# Designing a minibinder for arsenate reductase

The target is arsenate reductase from a Myxococcales bacterium. Its site spans helices and loops, and mixes charged and polar side chains with a few nonpolar ones.

Target sequence: MTAPIRFIWKKSCDTCRRYKKQLDAWGVEYISREINADPLEASEIDALIGSRPVKPFLNTRNVVYRDRKLSANPPSKADAVALIAEANNLLKRPILIVDGDYVIGNDLPTAQDLLAK

Starting binder, 94 residues: SVYTRTKVAVLQALEDAYDVDEPLLDELMARMDALMAEFREENGGGDAEELSDRQQRRLERFYRRLERRIKRRNRERERAYRRANGGGDDRRRR

Co-folded model of the target and the binder:
């Protein structure tokens, strides 16, 4: 069976709402995770990142990113997972996952291409 | 410190509740730094374990002012977005 498409988003984020509206207009079936209502736990974040680079998953518009100067002091995966688990707003969103391919951030053109295949 | 923890907790709560862009975050961080500097002075210039009851009440009122500021900016941003991307209707509301 093909794995379901996953969409991780934040309801208070305008970009996420517009992105979700477009997915719905395209008729995409997906399982959504709204992280304000249902925050990701450390184990889920660890699995989400997997062996991928950490940096693309970090929300640079987040107070922790700025306060800890993560641009100059990139965290290890373990540190990033712990920080995101403490405050999910450090996770970049939206994230669309199609058969192990990730679209991180507001990139509807890439999402459209991926969904067409 | 209580001041750093308070700043981060308040801004995280605001970022959870609202869409905050980078210029707005810069402004909110500056406003929180200023308030925390005032609280630090009131506490004798050093660290403290907790904010006083008076400081907590002031922080709560300050938080509501930050919410109003965020909502105002987000309304402005939404209108700008609609102007840039809206309008299939040739008629305007009366």
């Amino acid at each position: 069976m093909t794995a379901p498409i996953r969409f991780i988003w934040k309801k208070s984020c305008d970009t996420c709402r517009r992105y979700k509206k477009q997915l719905d207009a395209w008729g995409v079936e997906y399982i959504s995770r709204e992280i304000n209502a249902d925050p990701l736990e450390a184990s889920e974040i660890d699995a989400l990142i997997g062996s991928r680079p950490v940096k693309p998953f970090l929300n640079t518009r987040n107070v922790v990113y700025r306060d800890r100067k993560l641009s100059a002091n990139p965290p290890s995966k373990a540190d990033a997972v712990a920080l995101i688990a403490e405050a999910n707003n450090l996770l970049k969103r939206p994230i669309l996952i199609v058969d192990g391919d990730y679209v991180i951030g507001n990139d509807l053109p890439t999402a459209q291409d991926l969904l067409a295949k | 410190s209580v001041y750093t923890r308070t700043k981060v907790a308040v801004l995280q709560a605001l970022e959870d509740a609202y869409d905050v862009d980078e210029p707005l975050l810069d402004e909110l961080m500056a406003r929180m730094d200023a308030l925390m500097a005032e609280f630090r002075e009131e506490n004798g210039g050093g660290d403290a374990e907790e904010l006083s009851d008076r400081q907590q009440r002031r922080l709560e009122r300050f938080y509501r002012r930050l919410e109003r500021r965020i909502k105002r900016r987000n309304r402005e941003r939404e209108r700008a977005y609609r102007r840039a991307n809206g309008g299939g209707d040739d008629r305007r509301r009366r």

The structures and binding effects here are model predictions, so experiments might tell a different story. Each mutant is made from the working design, the best binder so far, and compared with it. Replacements are always in the binder.

## 1. Ala17Glu

Q: Ala17, in helix 1, grazes target Ser12. How does Ala17Glu bind compared with the working design?

A: It is predicted to bind about equally well and is not adopted. Glutamate also only grazes Ser12, apparently finding no use for its charge.

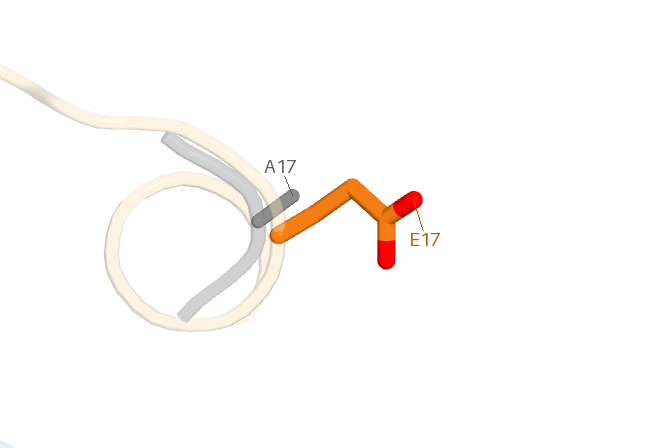
Ala17Glu, with the old side chain gray and the new one orange; target residues, blue in these close-ups, are too distant to draw here. Each close-up shows one of several predicted models, with close polar atoms joined by dashes; a bond that most other predictions lack is treated as absent in the text.

## 2. Asp16Glu and Glu78Gln

Q: Asp16, in helix 1, forms a salt bridge with target Lys10, and its backbone hydrogen-bonds to target Ser12 and Asn36. Glu78, in helix 3, pairs with target Arg18 but lies near the target's negative Asp14. Does Asp16Glu with Glu78Gln retain, exceed or fall short of the working design's binding?

A: It falls short in the prediction, with no reliable pose. Either the longer acid or the lost charge could be responsible.

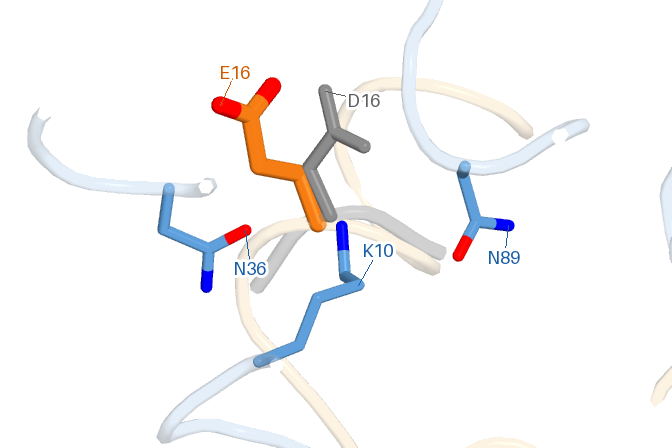
Asp16Glu with target Lys10, Asn36 and Asn89.

## 3. Glu15Asp and Asp16Pro

Q: Glu15, in helix 1, hydrogen-bonds to target Lys10, Asn62, Val63 and Asn89, and rests against Asn62 and Val63. Asp16 pairs with that lysine. Do Glu15Asp and Asp16Pro enhance binding?

A: No, predicted binding is greatly diminished, and the pose is uncertain. Aspartate may be too short, while proline removes a charge and can distort a helix. Their effects cannot be separated.

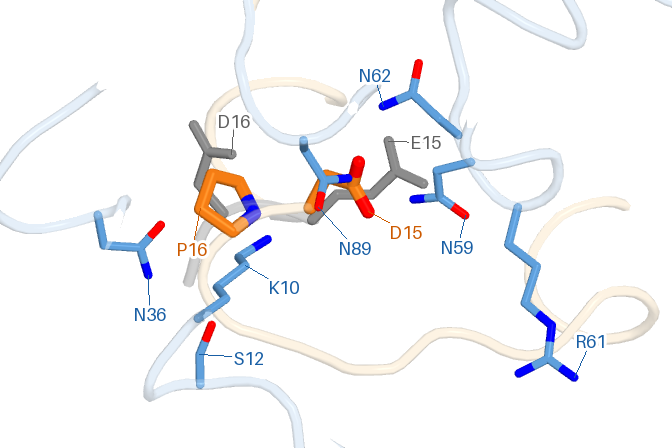
Glu15Asp and Asp16Pro overlaid on the earlier pose, with target Lys10, Ser12, Asn62 and Asn89.

## 4. Glu15His

Q: Glu15 bonds with target Asn62, Val63 and Asn89. What is the call on Glu15His: keep, cut or indifferent?

A: Cut; predicted binding worsens sharply, and no dependable pose emerges. A rigid ring probably cannot place its polar atoms where a flexible chain can.

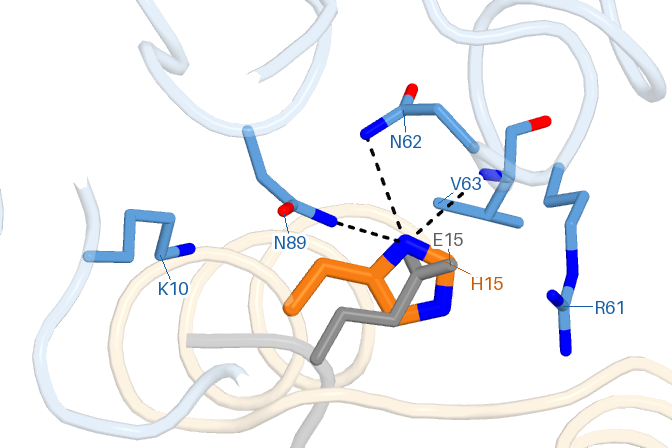
Glu15His with target Lys10, Asn62, Val63 and Asn89.

## 5. Glu22Lys

Q: Glu22, in helix 2, brushes target Arg61. Is Glu22Lys worth pursuing?

A: No, it is predicted to bind worse, with an uncertain pose. Lysine brings positive charge toward an arginine, so repulsion is plausible.

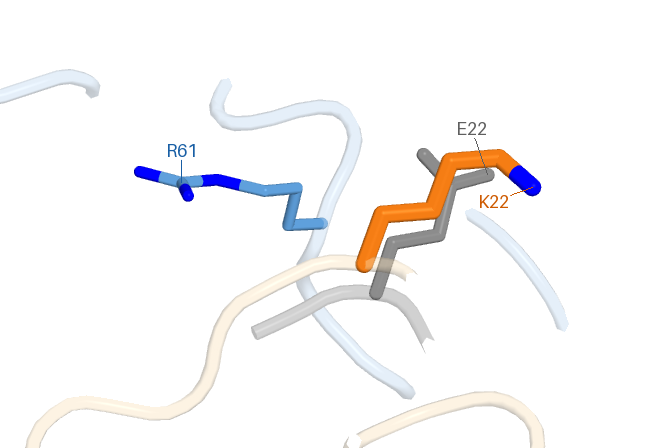
Glu22Lys with target Arg61.

## 6. Asp19Glu and Glu22Lys

Q: Asp19, in the loop after helix 1, lies against target Cys13 and Asp14, despite sharing the latter's charge. Glu22 brushes target Arg61. Does Asp19Glu with Glu22Lys make a stronger binder?

A: No, a far weaker one is predicted, without a trustworthy pose. The drop exceeds that of Glu22Lys alone, suggesting that the longer acid also fits poorly.

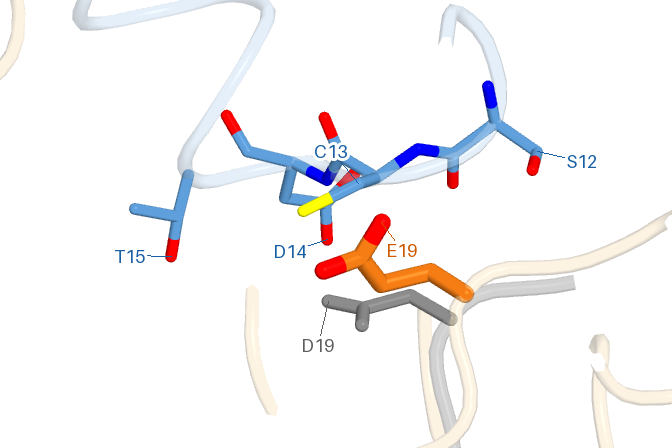
Asp19Glu overlaid on the earlier pose, with target Ser12, Cys13 and Asp14.

## 7. Thr6Ala and Leu25Met

Q: Thr6, in helix 1, has no lasting target contact. Leu25, in helix 2, sits against target Arg61 and Asn62. How does Thr6Ala with Leu25Met compare with the working design?

A: It is predicted to bind more tightly and becomes the working design. Ala6 still makes no lasting contact, while Met25 lies against target Arg66.

Helix 1's contacts shift too. Binder Val8 meets target Val63, and binder Gln12 hydrogen-bonds to target Asn62. Binder Glu15 gains a bond to target Asn59 but loses its Val63 contacts and its packing against Asn62. Flexible methionine may let the helices settle differently, though neither replacement is tested alone.

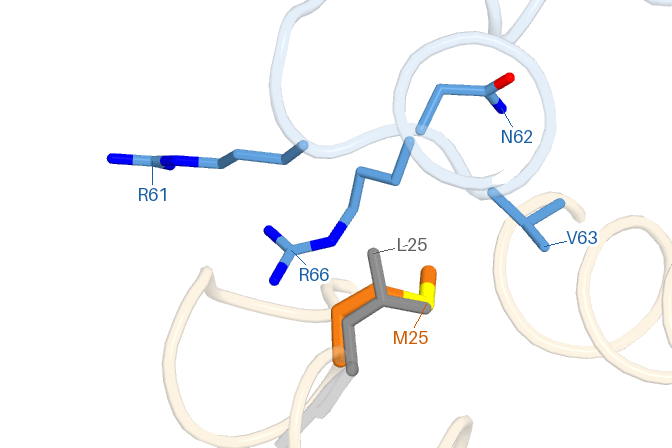
Leu25Met with target Arg61, Asn62, Val63 and Arg66.

## 8. Glu22Lys on the updated design

Q: Glu22 now rests against target Arg61 and forms a salt bridge with target Arg66. Does Glu22Lys retain, exceed or fall short of the working design's binding?

A: It falls far short in the prediction, with no settled pose. Charge reversal likely costs more here than before because it also removes a salt bridge.

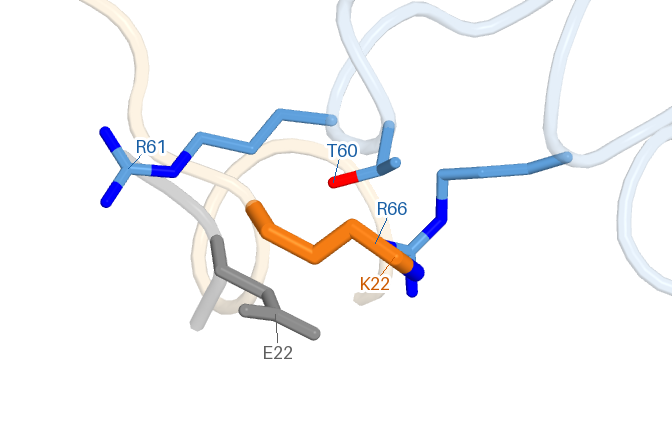
Glu22Lys overlaid on the earlier pose, with target Thr60, Arg61 and Arg66.

## 9. Val20Asn

Q: Val20, in the loop after helix 1, lightly touches target Arg61. Does Val20Asn enhance binding?

A: No, predicted binding is greatly diminished, and the pose is unreliable. So faint a contact does not explain this; a branched, nonpolar side chain may help shape the loop.

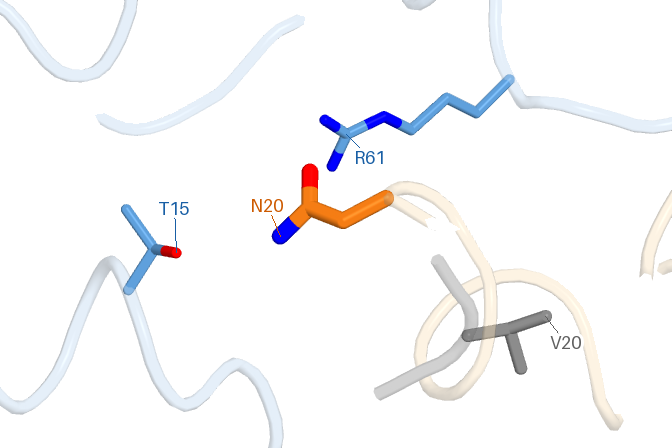
Val20Asn overlaid on the earlier pose, with target Thr15 and Arg61.

## 10. Glu15Asp and Asp21Leu

Q: Glu15 now hydrogen-bonds to target Lys10, Asn59 and Asn62, rests against Asn89 and forms a salt bridge with Arg93. Asp21, in the loop, grazes target Arg61. Keep, cut or indifferent on Glu15Asp with Asp21Leu?

A: Cut; predicted binding is far worse, with no dependable pose. Short reach at position 15 is again a suspect, but so is losing the loop's acid.

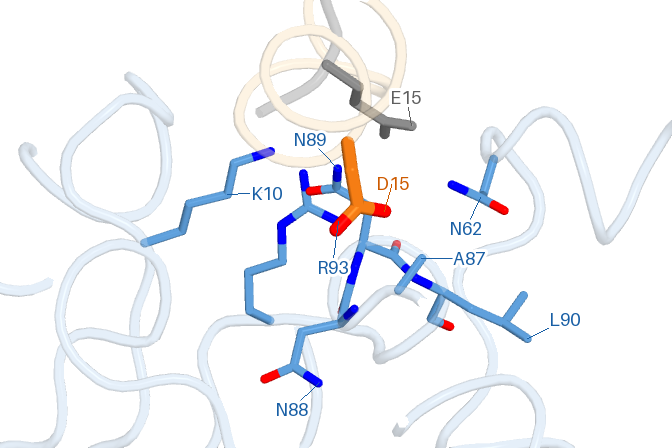
Glu15Asp overlaid on the earlier pose, with target Lys10, Asn62, Asn89 and Arg93.

## 11. Glu15Gln

Q: Glu15's side chain bonds with target Asn59, Asn62 and Arg93. Is Glu15Gln worth pursuing?

A: Yes, it is predicted to bind better and joins the working design. Gln15 gives up the salt bridge but hydrogen-bonds to target Asn89 and the backbone of target Arg61 and Val63, while resting against Asn62. Glutamine keeps glutamate's reach and can also donate hydrogen bonds, which probably suits the backbone here.

Elsewhere, binder Met25 gains contact with target Val63, while binder Gln12 and Asp16 lose bonds to target Asn62 and Asn89, respectively.

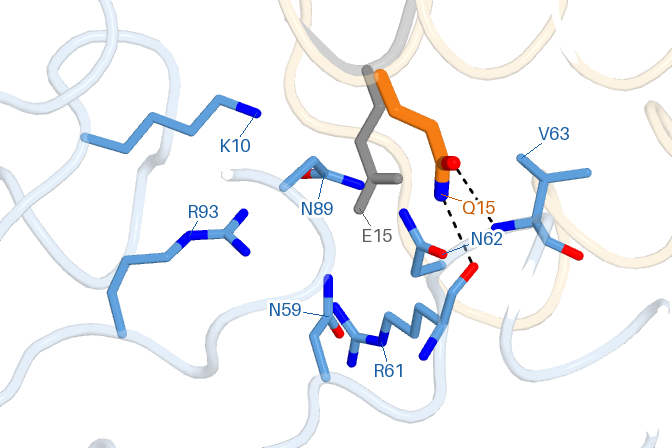
Glu15Gln with target Arg61, Asn62, Val63, Asn89 and Arg93.

## 12. Asp26Glu

Q: Asp26, in helix 2, forms a salt bridge with target Arg66. Is Asp26Glu a stronger binder?

A: No, it is predicted to be much weaker. Glu26 hardly reaches contact with Arg66. The charge is unchanged, so the extra carbon probably misplaces it.

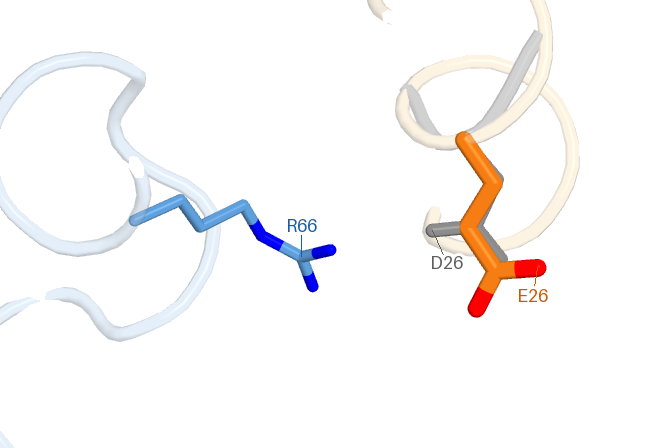
Asp26Glu with target Arg66.

## 13. Val20Ile

Q: Val20 lightly touches target Arg61. How does Val20Ile compare with the working design?

A: It is predicted to bind about the same, so valine stays. Ile20 keeps the faint contact. Unlike asparagine, it is branched near the backbone and nonpolar, which may preserve the loop's shape.

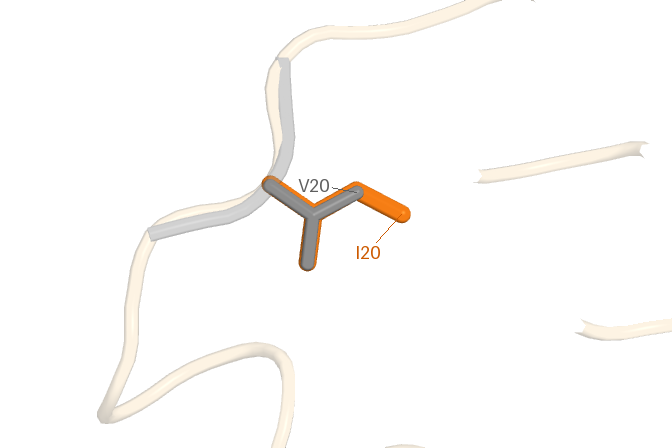
Val20Ile, with no target residue near enough to draw.

## 14. Tyr81Ala

Q: Tyr81, in helix 3, lies against target Arg18. Does Tyr81Ala retain, exceed or fall short of the working design's binding?

A: It falls far short in the prediction. Ala81 makes no lasting target contact. An aromatic ring offers arginine a broad, favorable surface that a methyl group presumably cannot supply.

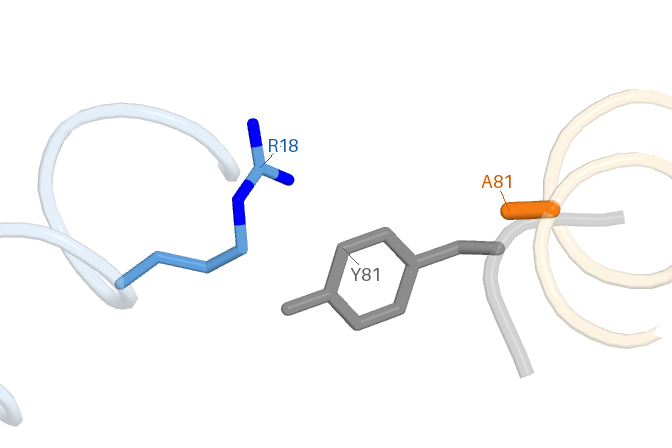
Tyr81Ala with target Arg18.

## 15. Asp16Asn

Q: Asp16 pairs with target Lys10, and its backbone bonds to target Ser12 and Asn36. Does Asp16Asn enhance binding?

A: No, predicted binding is essentially unaltered, and aspartate stays. Asn16 keeps only the backbone bond to Ser12, so the salt bridge seems dispensable when size and shape are preserved.

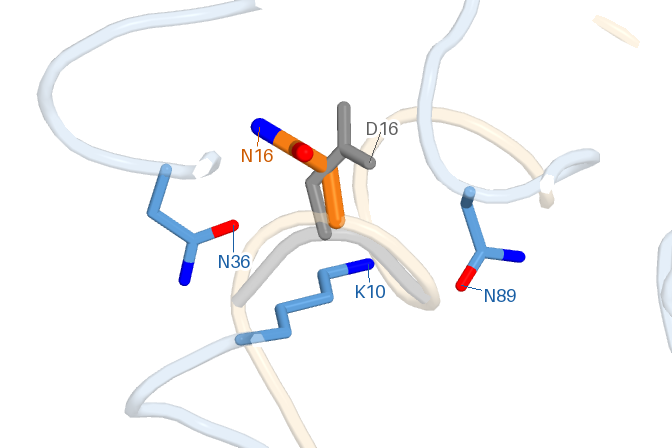
Asp16Asn with target Lys10, Asn36 and Asn89.

## 16. Lys7Met

Q: Lys7, in helix 1, forms a salt bridge with target Asp67. Keep, cut or indifferent on Lys7Met?

A: Cut; predicted binding worsens. Met7 only skims Asp67. Methionine is nearly as long as lysine, so the missing charge is the likely cause.

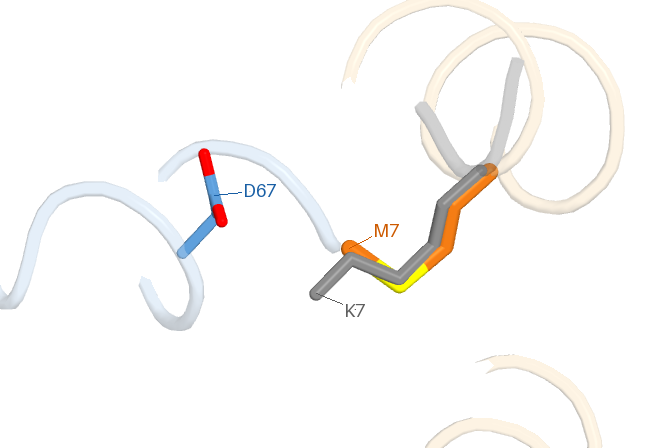
Lys7Met with target Asp67.

## 17. Asp19His

Q: Asp19 nestles against target Cys13 and the like-charged Asp14. It hydrogen-bonds to Asp14's backbone and makes a backbone-to-backbone bond with target Ser12. Is Asp19His worth pursuing?

A: No, it is predicted to bind far worse, with an uncertain pose. A compact hydrogen-bond acceptor seems to matter more here than relieving charge repulsion.

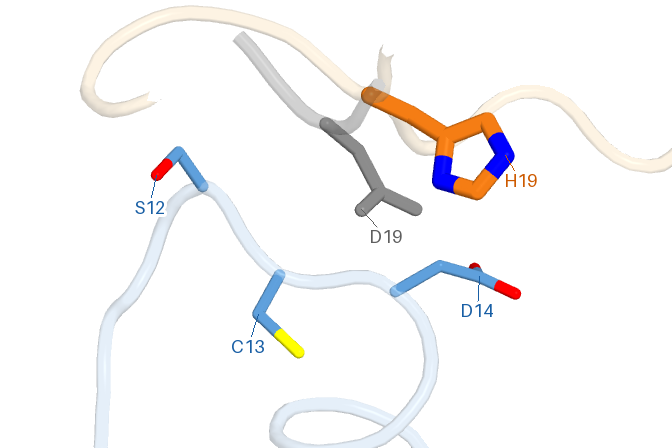
Asp19His with target Ser12, Cys13 and Asp14.

## 18. Met32Ala

Q: Met32, in helix 2, has no lasting target contact. Is Met32Ala a stronger binder?

A: No, it is predicted to bind about as well, and methionine stays. Ala32 also stays clear of the target, which probably explains the tolerance.

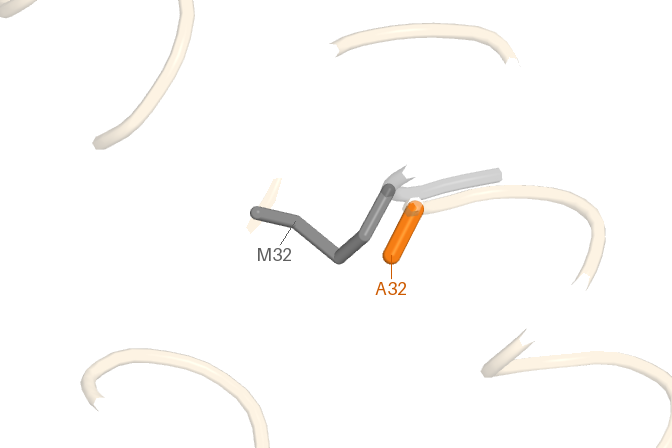
Met32Ala, with no target residue near enough to draw.

## 19. Val20Pro and Arg77Ile

Q: Val20 grazes target Arg61, and Arg77, in helix 3, forms a salt bridge with target Asp14. How does Val20Pro with Arg77Ile compare with the working design?

A: It is predicted to bind much more weakly, with no reliable pose. Proline may bend the loop and isoleucine cannot form the salt bridge, but their shares are unknown.

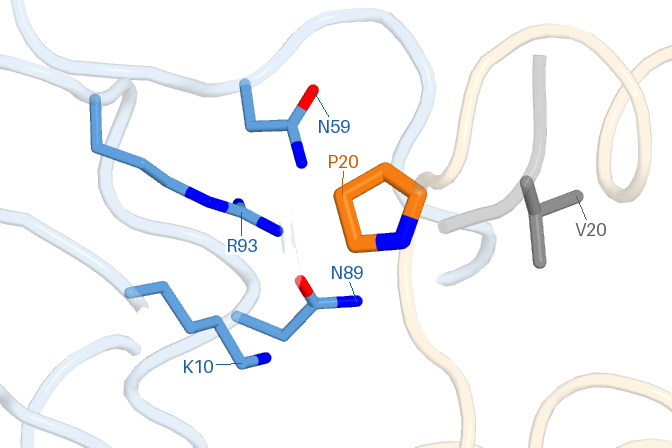
Val20Pro with target Lys10, Asn59, Asn89 and Arg93.

## What this target wants

The best design carries Thr6Ala, Leu25Met and Glu15Gln. It is predicted to bind far better than the start, and its interface is modelled with confidence.

Final binder: SVYTRAKVAVLQALQDAYDVDEPLMDELMARMDALMAEFREENGGGDAEELSDRQQRRLERFYRRLERRIKRRNRERERAYRRANGGGDDRRRR

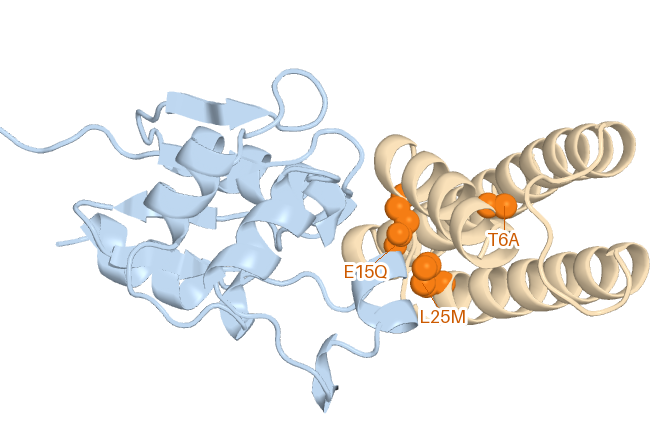
The final complex, with the target pale blue, the binder pale orange and the side chains changed from the start as orange spheres.

The predictions favor glutamine at binder position 15, long and flexible enough to bond with target Asn89 and the backbone of Arg61 and Val63. Binder Val8, Leu11, Gln12 and Met25 surround target Val63, though none is tested alone. Position 19 favors a compact aspartate against target Ser12 through Asp14, and position 81 a large side chain such as tyrosine against target Arg18.

Among charges, the predictions favor binder Lys7 opposite target Asp67 and the short Asp26 opposite target Arg66. Binder Arg77 pairs with target Asp14, but its separate worth is unknown. Position 16 accepts aspartate or asparagine, position 20 accepts valine or isoleucine, and the replacements at 17 and 32 matter little.

The predictions advise against histidine at 15 or 19, asparagine at 20, lysine at 22, glutamate at 26, and removing the charge at 7 or the ring at 81. Aspartate at 15 and proline at 16 or 20 are also suspect, though they appear only in paired replacements.